# Side-chain swaps in a minibinder against a Selenomonas single-stranded DNA-binding protein

The target is a single-stranded DNA-binding protein from Selenomonas.

Target sequence: MNVVSLSGRVAQEIKLYKTSNDNHVITINLAVKSDYFKEGEEPKTEFIPVTVWGKLAENCAAHLVKGQLIEIEGRLQRRSYEKDGERCYVTDAIAEKVHFLSKPARKEEASDDKGSKKSKAKKSA

Starting binder: GLEEMREDEQRVMGIVVVFATQPGKFTAKDMRLAIRLYPRIRRAARARGEPQEAEELLDEMRNIMRMNGVPESRAERFVNLLKAQ

A model of the two together, with the target as the first chain:
């Protein structure tokens, strides 16, 4: 079983890319705050790259904005490079599902006195 | 929101994502396509009077590669190969 779940905010603008095989792809730079912190320290933010492929990538590019809170569910992928005769390893997250957890800040501190207008029924025969 | 990119730019950046995140699936065909596309992008940007757009695309490639953990030397070799075309 290879499953990962991450929650965080989109740190950078999303741009839709297309491979040589016409497969769509995006990279999300996901800002994830640590659940743990040491006394006297701020919780750390980790920037975790998340790759999204195909139709899901198109949908994310059409709807995600910088600062959006999301949750991804997917899998981990390991890859490696050689650098100066030394093998280096990188672990990536590949999203299979993306859930939009919050909209851009819309919360009014004051109540909307105009809310009653919106509940007004327009048509009664 | 969705940021619209020109087709060639969108394509070369997709090749960069494969290079950065799926090195085992990156092929000579992918590299040949990137080598063909970048000079075309550069020429079109110059023809529009916006030569900096081609440099900005290289910076986006660097950003994608850096974000995905590609060593700087490897990322620069990739970028320099495209620039040399």
């Amino acid at each position: 079983m290879n499953v990962v779940s991450l929650s965080g905010r989109v740190a950078q603008e999303i741009k839709l890319y297309k491979t040589s095989n016409d497969n769509h792809v995006i990279t999300i730079n996901l800002a994830v705050k640590s659940d743990y912190f040491k006394e006297g320290e701020e919780p750390k933010t980790e920037f975790i790259p998340v790759t999204v492929w195909g139709k899901l990538a198109e949908n994310c590019a059409a709807h995600l904005v910088k600062g959006q809170l999301i949750e991804i569910e997917g899998r981990l992928q390991r890859r490696s490079y050689e650098k100066d005769g030394e093998r280096c390893y990188v672990t990536d997250a590949i999203a299979e599902k993306v859930h939009f957890l919050s909209k851009p800040a819309r919360k009014e501190e004051a109540s909307d006195d105009k809310g009653s207008k919106k509940s007004k029924a327009k048509k009664s025969a | 929101g969705l940021e619209e990119m020109r087709e060639d730019e969108q394509r070369v950046m997709g090749i960069v994502v494969v290079f950065a995140t799926q090195p085992g699936k990156f092929t000579a065909k992918d590299m040949r396509l990137a080598i063909r596309l970048y000079p075309r992008i550069r020429r079109a940007a110059r023809a529009r009077g916006e030569p900096q757009e081609a440099e900005e695309l290289l910076d986006e490639m660097r950003n994608i590669m850096r974000m995905n953990g590609v060593p700087e030397s490897r990322a620069e070799r990739f970028v320099n190969l495209l620039k040399a075309q």

All structures and effects described here are computed predictions, and none has been checked by experiment.

## The binder's N-terminus and first helix

Think of M5E as a neutral swap for predicted binding. Met5, in the binder's N-terminal loop, lies against target Lys15 and Tyr17, whereas glutamate finds no lasting partner. Binder Leu2 also leaves target Ala61, and binder Glu3 moves away from the like-charged target Glu13. These loop contacts appear to contribute little on balance, and the starting design remains the incumbent.

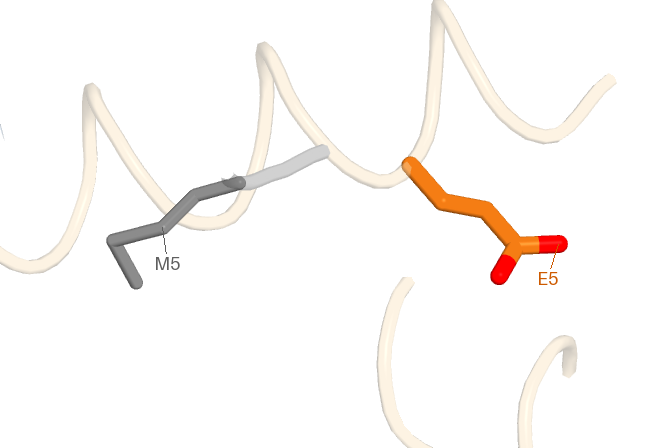
M5E, with the old binder overlaid on the new pose and no target residue near enough to draw; close-ups show the old side chain in gray, the new one in orange and target residues in blue. Each close-up shows one of several predicted models, with close polar atoms joined by dashes; the text goes by what most predictions agree on, which may be fewer bonds.

When E7G is introduced, modelled binding is essentially unchanged. Glu7, in the first helix, only grazes target Lys18, and glycine makes no persistent contact. So marginal a side chain seems dispensable, but the incumbent stays.

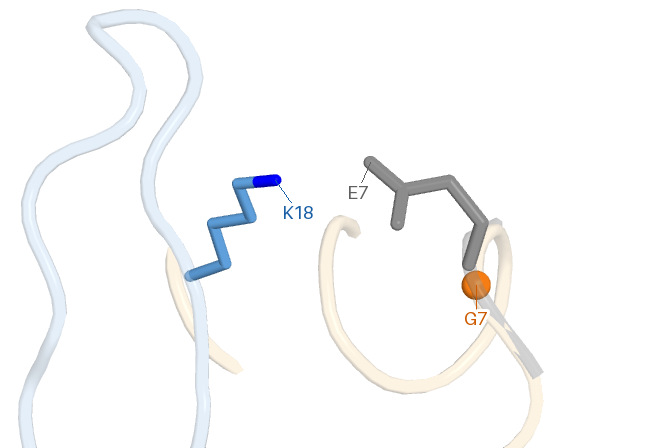
E7G beside target Lys18.

V17T is expected to lower affinity for the target. Binder Val17, also in the first helix, rests on the strand residues Tyr17 and Val25 of the target, and threonine keeps only Val25. The two side chains are similar in shape, but threonine replaces a methyl group with a hydroxyl, which probably suits this nonpolar patch less well. Valine is retained.

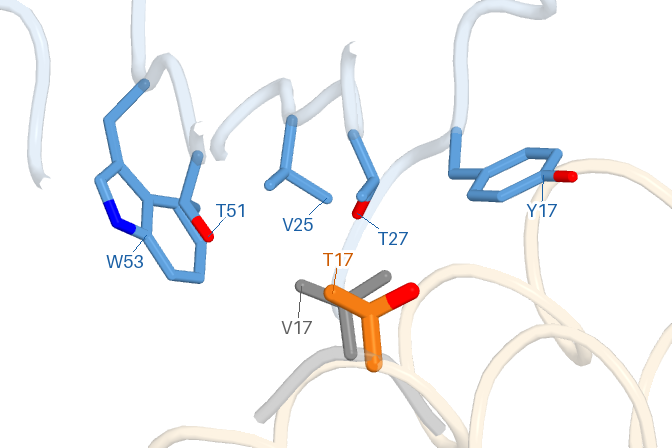
V17T with target Tyr17, Val25, Thr27, Thr51 and Trp53.

## Around the target's Ser20 loop

The variant with D30H is predicted to underperform the incumbent by a wide margin. Asp30, in the binder's second helix, forms a hydrogen bond with target Ser20. With histidine, the complex cannot be modelled reliably, so no new contacts can be read. A compact carboxylate may accept the serine's hydrogen bond in a way that a bulkier ring cannot, and the swap is dropped.

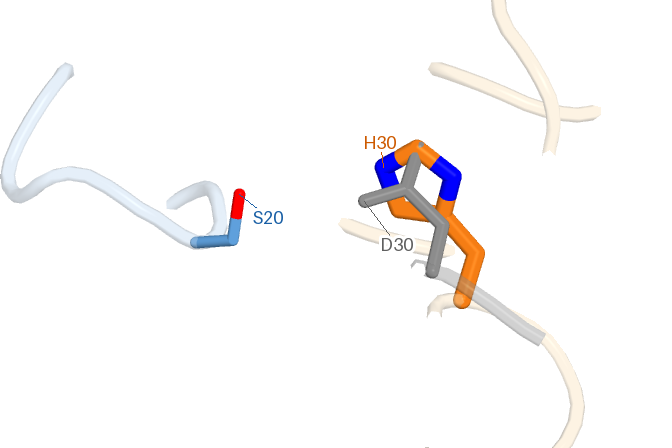
D30H near target Ser20.

Computed affinity after R11N stands far below that of the incumbent. From the first helix, Arg11 lies along target Lys18 despite their like charges, donates a hydrogen bond to the backbone of target Thr19 and forms a salt bridge with target Asp22. The asparagine variant yields no trustworthy binding arrangement. Asparagine presumably lacks both the reach and the charge for these roles, so arginine stays.

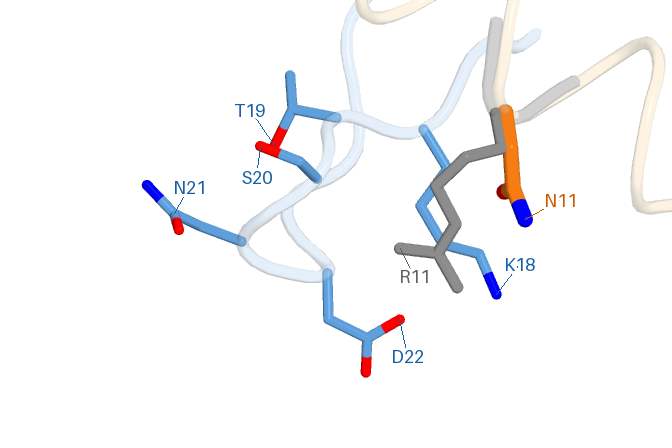
R11N with target Lys18, Thr19, Ser20, Asn21 and Asp22.

Once L33D is introduced, the modelled interaction strengthens. Leu33, about a turn from Asp30 in the second helix, merely rests against target Ser20, while aspartate forms a hydrogen bond with it. Giving this polar loop residue a polar partner is the likely benefit. Binder Leu2 also parts from target Ala61, and binder Glu3 from target Glu13, although the same changes accompanied the neutral M5E. The L33D variant becomes the incumbent.

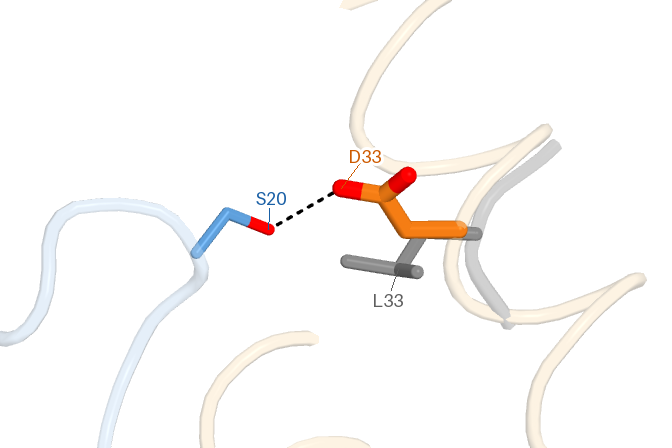
L33D beside target Ser20.

## The margins of the interface

Think of E72R as making no real difference to predicted binding. Neither glutamate nor arginine at this position in the binder's fourth helix holds a contact with the target, which probably explains why the charge reversal is tolerated. The incumbent is unchanged.

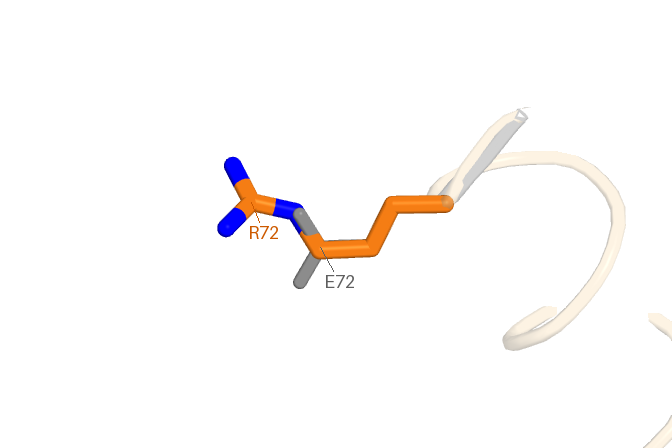
E72R, with no target residue near enough to draw.

When F19M is introduced into the incumbent, computed binding is weakened. Phe19, in the first helix, just brushes target Tyr81. Methionine makes no stable contact, though binder Arg74 gains a hydrogen bond to the backbone of target Glu82. Such small changes hardly explain the loss; the rigid ring may help support the binder's own fold. Phenylalanine is kept.

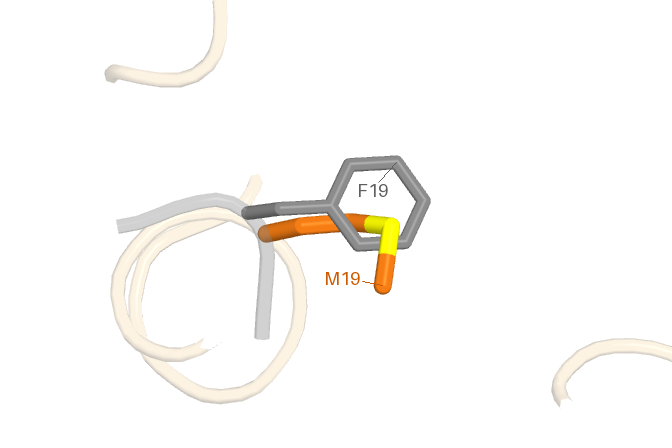
F19M, with no target residue in drawing range.

E60R is expected to leave affinity intact. Glu60, in the binder's third helix, forms a salt bridge with target Lys15 and a hydrogen bond with target Tyr17, whereas arginine only skims Tyr17. A salt bridge between binder Glu7 and target Lys18 also disappears. These polar pairs may be worth little because water competes for them. The swap is not adopted.

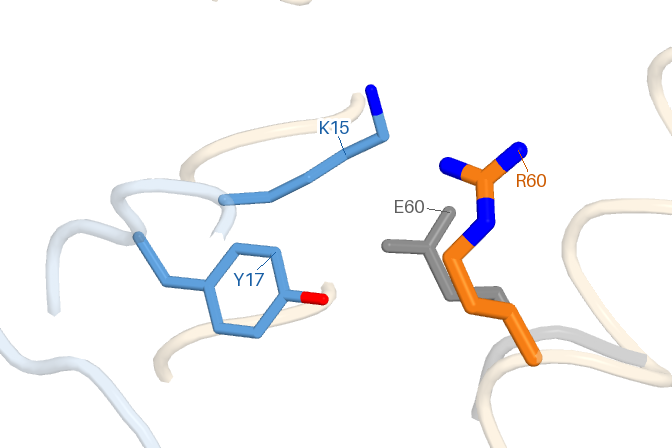
E60R with target Lys15 and Tyr17.

The variant with T27S is predicted to outbind the incumbent. Binder residue 27 lies in the loop before the second helix and has no sustained target contact as either threonine or serine. Elsewhere, the salt bridge from binder Glu7 to target Lys18 is lost. The contacts do not account for the gain, which could reflect a change in the loop's preferred shape. The incumbent now carries L33D+T27S.

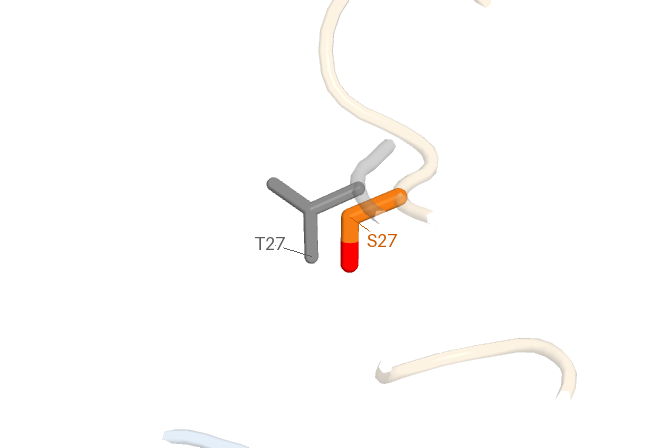
T27S, with no target residue close enough to show.

## The target's strands and the Ser20 loop

Predicted affinity after N68E stands well below the incumbent's, and by a large amount. Asn68, in the third helix, uses its backbone to form a hydrogen bond with target Arg79. Glutamate preserves that bond, adds a salt bridge to Arg79 and touches target Pro49, but it also approaches the negatively charged target Asp92. Binder Met67 and Pro71 gain contacts with target Pro49 and Lys83, respectively. Repulsion from Asp92, perhaps with the cost of partly burying a charge, seems to outweigh all these additions. The swap is discarded.

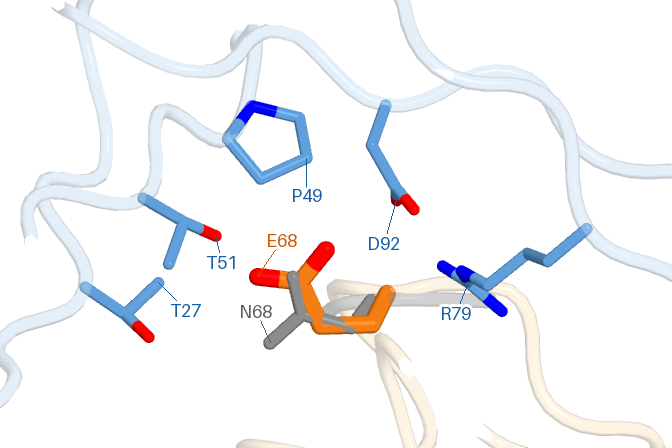
N68E with target Thr27, Pro49, Thr51, Arg79 and Asp92.

Once D30R is introduced, the computed interaction weakens sharply. The hydrogen bond from binder Asp30 to target Ser20 vanishes, and arginine finds no replacement. Binder Gln10 also loses its hydrogen bond to the backbone of target Leu16 and its packing against Leu16 and Tyr17. New contacts, from the backbone of binder Thr21 to target Arg79 and from binder Ile64 to target Tyr17, do not appear to compensate. Together with D30H, this suggests that the position needs a short acidic side chain, and aspartate stays.

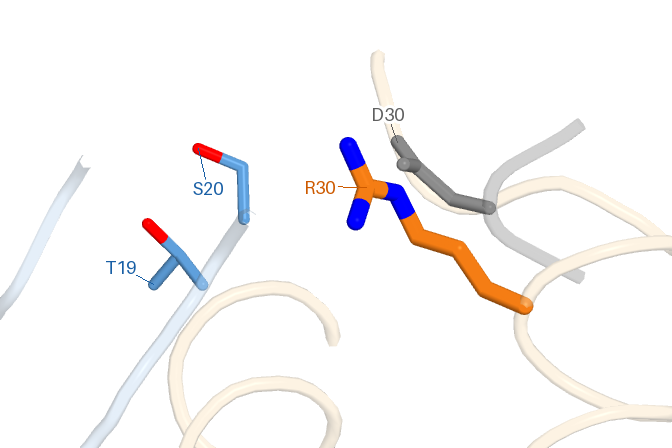
D30R near target Thr19 and Ser20.

Think of Q22F as a major downgrade to predicted binding. Gln22, in the loop after the first helix, lies against target Trp53, and phenylalanine touches both Trp53 and target Gln77. Binder Glu60 and Ile64 gain packing on target Lys15 and Tyr17, respectively. However, the backbone of binder Ala20 loses a hydrogen bond to target Tyr81, and binder Gln10 lifts off target Leu16. The ring may shift the binder out of its preferred seat, so glutamine is retained.

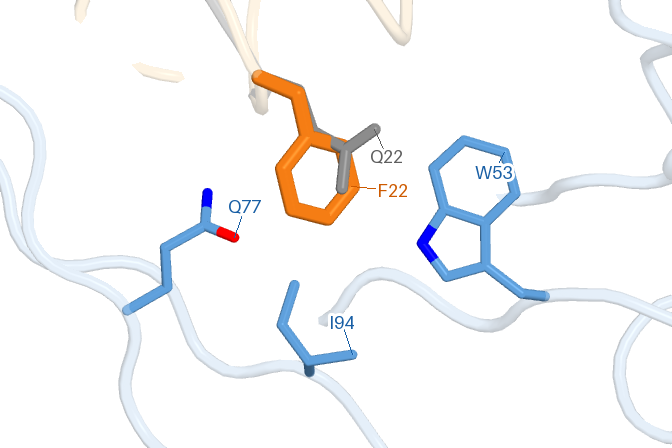
Q22F with target Trp53, Gln77 and Ile94.

## The binder's N-terminal loop and third helix

When E4R is introduced, modelled binding stays about the same. Neither side chain engages the target from this spot in the N-terminal loop, so its charge seems unimportant. The incumbent stands.

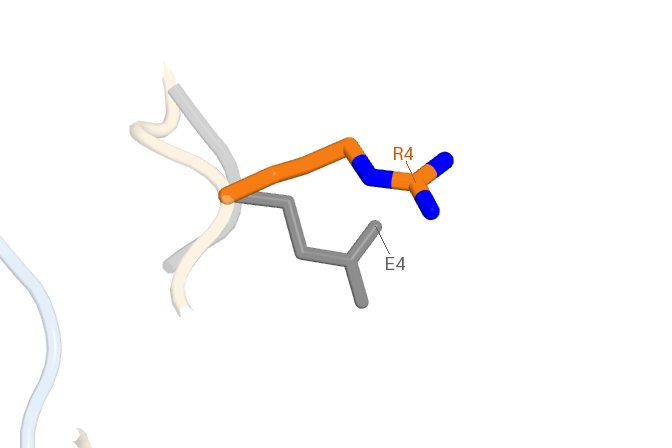
E4R, with no target residue near enough to draw.

R66K is expected to leave affinity much as it is. This third-helix swap conserves the positive charge, and neither arginine nor lysine maintains contact with the target. It is not carried forward.

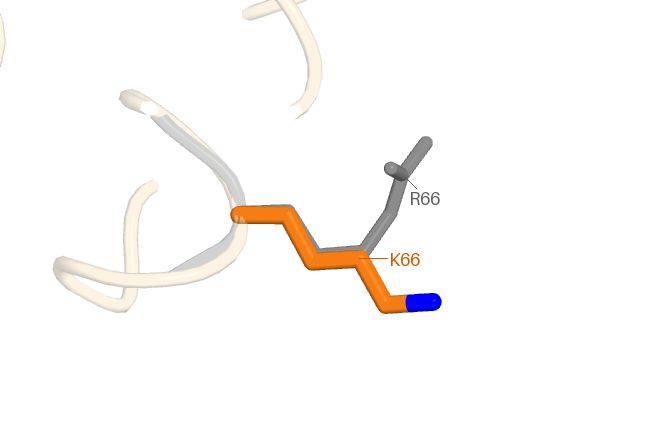
R66K, with no target residue in drawing range.

The variant with N68F is predicted to outbind the incumbent by a wide margin. Phenylalanine keeps the backbone hydrogen bond that Asn68 makes to target Arg79, and spreads across target Thr27, Pro49, Val50, Thr51 and Asp92. Binder Val17 gains target Thr27 and Trp53, and binder Thr21 gains target Thr51, while binder Met67 gives up target Thr27. The ring probably fills space on the target's strands that asparagine leaves open, without the repulsion that glutamate meets at Asp92. This variant becomes the incumbent.

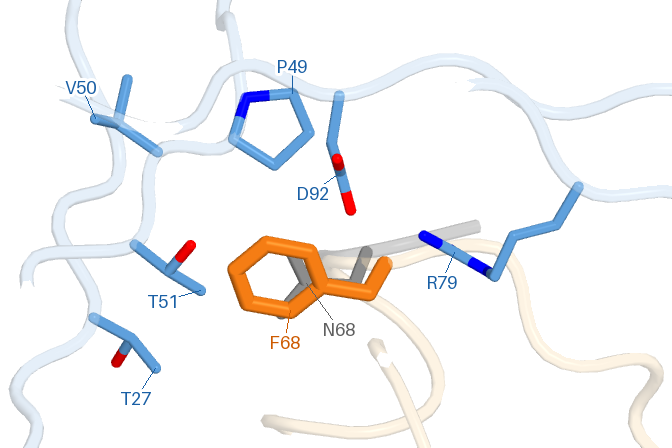
N68F with target Thr27, Pro49, Val50, Thr51, Arg79 and Asp92.

## What the target wants from a binder

The best design carries L33D+T27S+N68F. Its interface is modelled with confidence, and it is predicted to bind far better than the starting binder.

Final binder: GLEEMREDEQRVMGIVVVFATQPGKFSAKDMRDAIRLYPRIRRAARARGEPQEAEELLDEMRNIMRMFGVPESRAERFVNLLKAQ

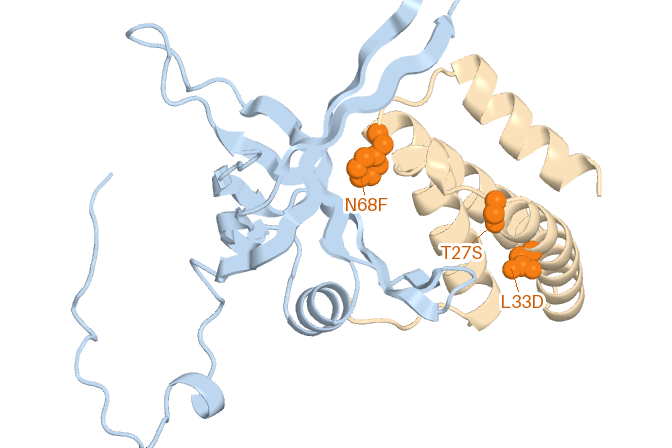
The whole final complex, with the target in pale blue, the binder in pale orange and the side chains that differ from the start as orange spheres.

Against the target's strands, the predictions favor nonpolar packing: a large, uncharged ring at binder position 68, over target Pro49 and Thr51, and valine at binder position 17, against target Tyr17 and Val25. Around the Ser20 loop they favor polar partners, with aspartates at binder positions 30 and 33 for target Ser20 and the long, positive Arg11 for target Thr19 and Asp22. They also prefer Gln22, Phe19 and Ser27 in the binder, though direct contacts do not explain the latter two.

The predictions argue against an acid at binder position 68, a hydroxyl at 17, a short neutral side chain at 11, and greater bulk at 22 or 30. Binder positions 4, 5, 7, 60, 66 and 72 tolerate the swaps tried. Extra contacts alone are a poor guide: N68E and Q22F both add them, yet both are predicted to bind far more weakly.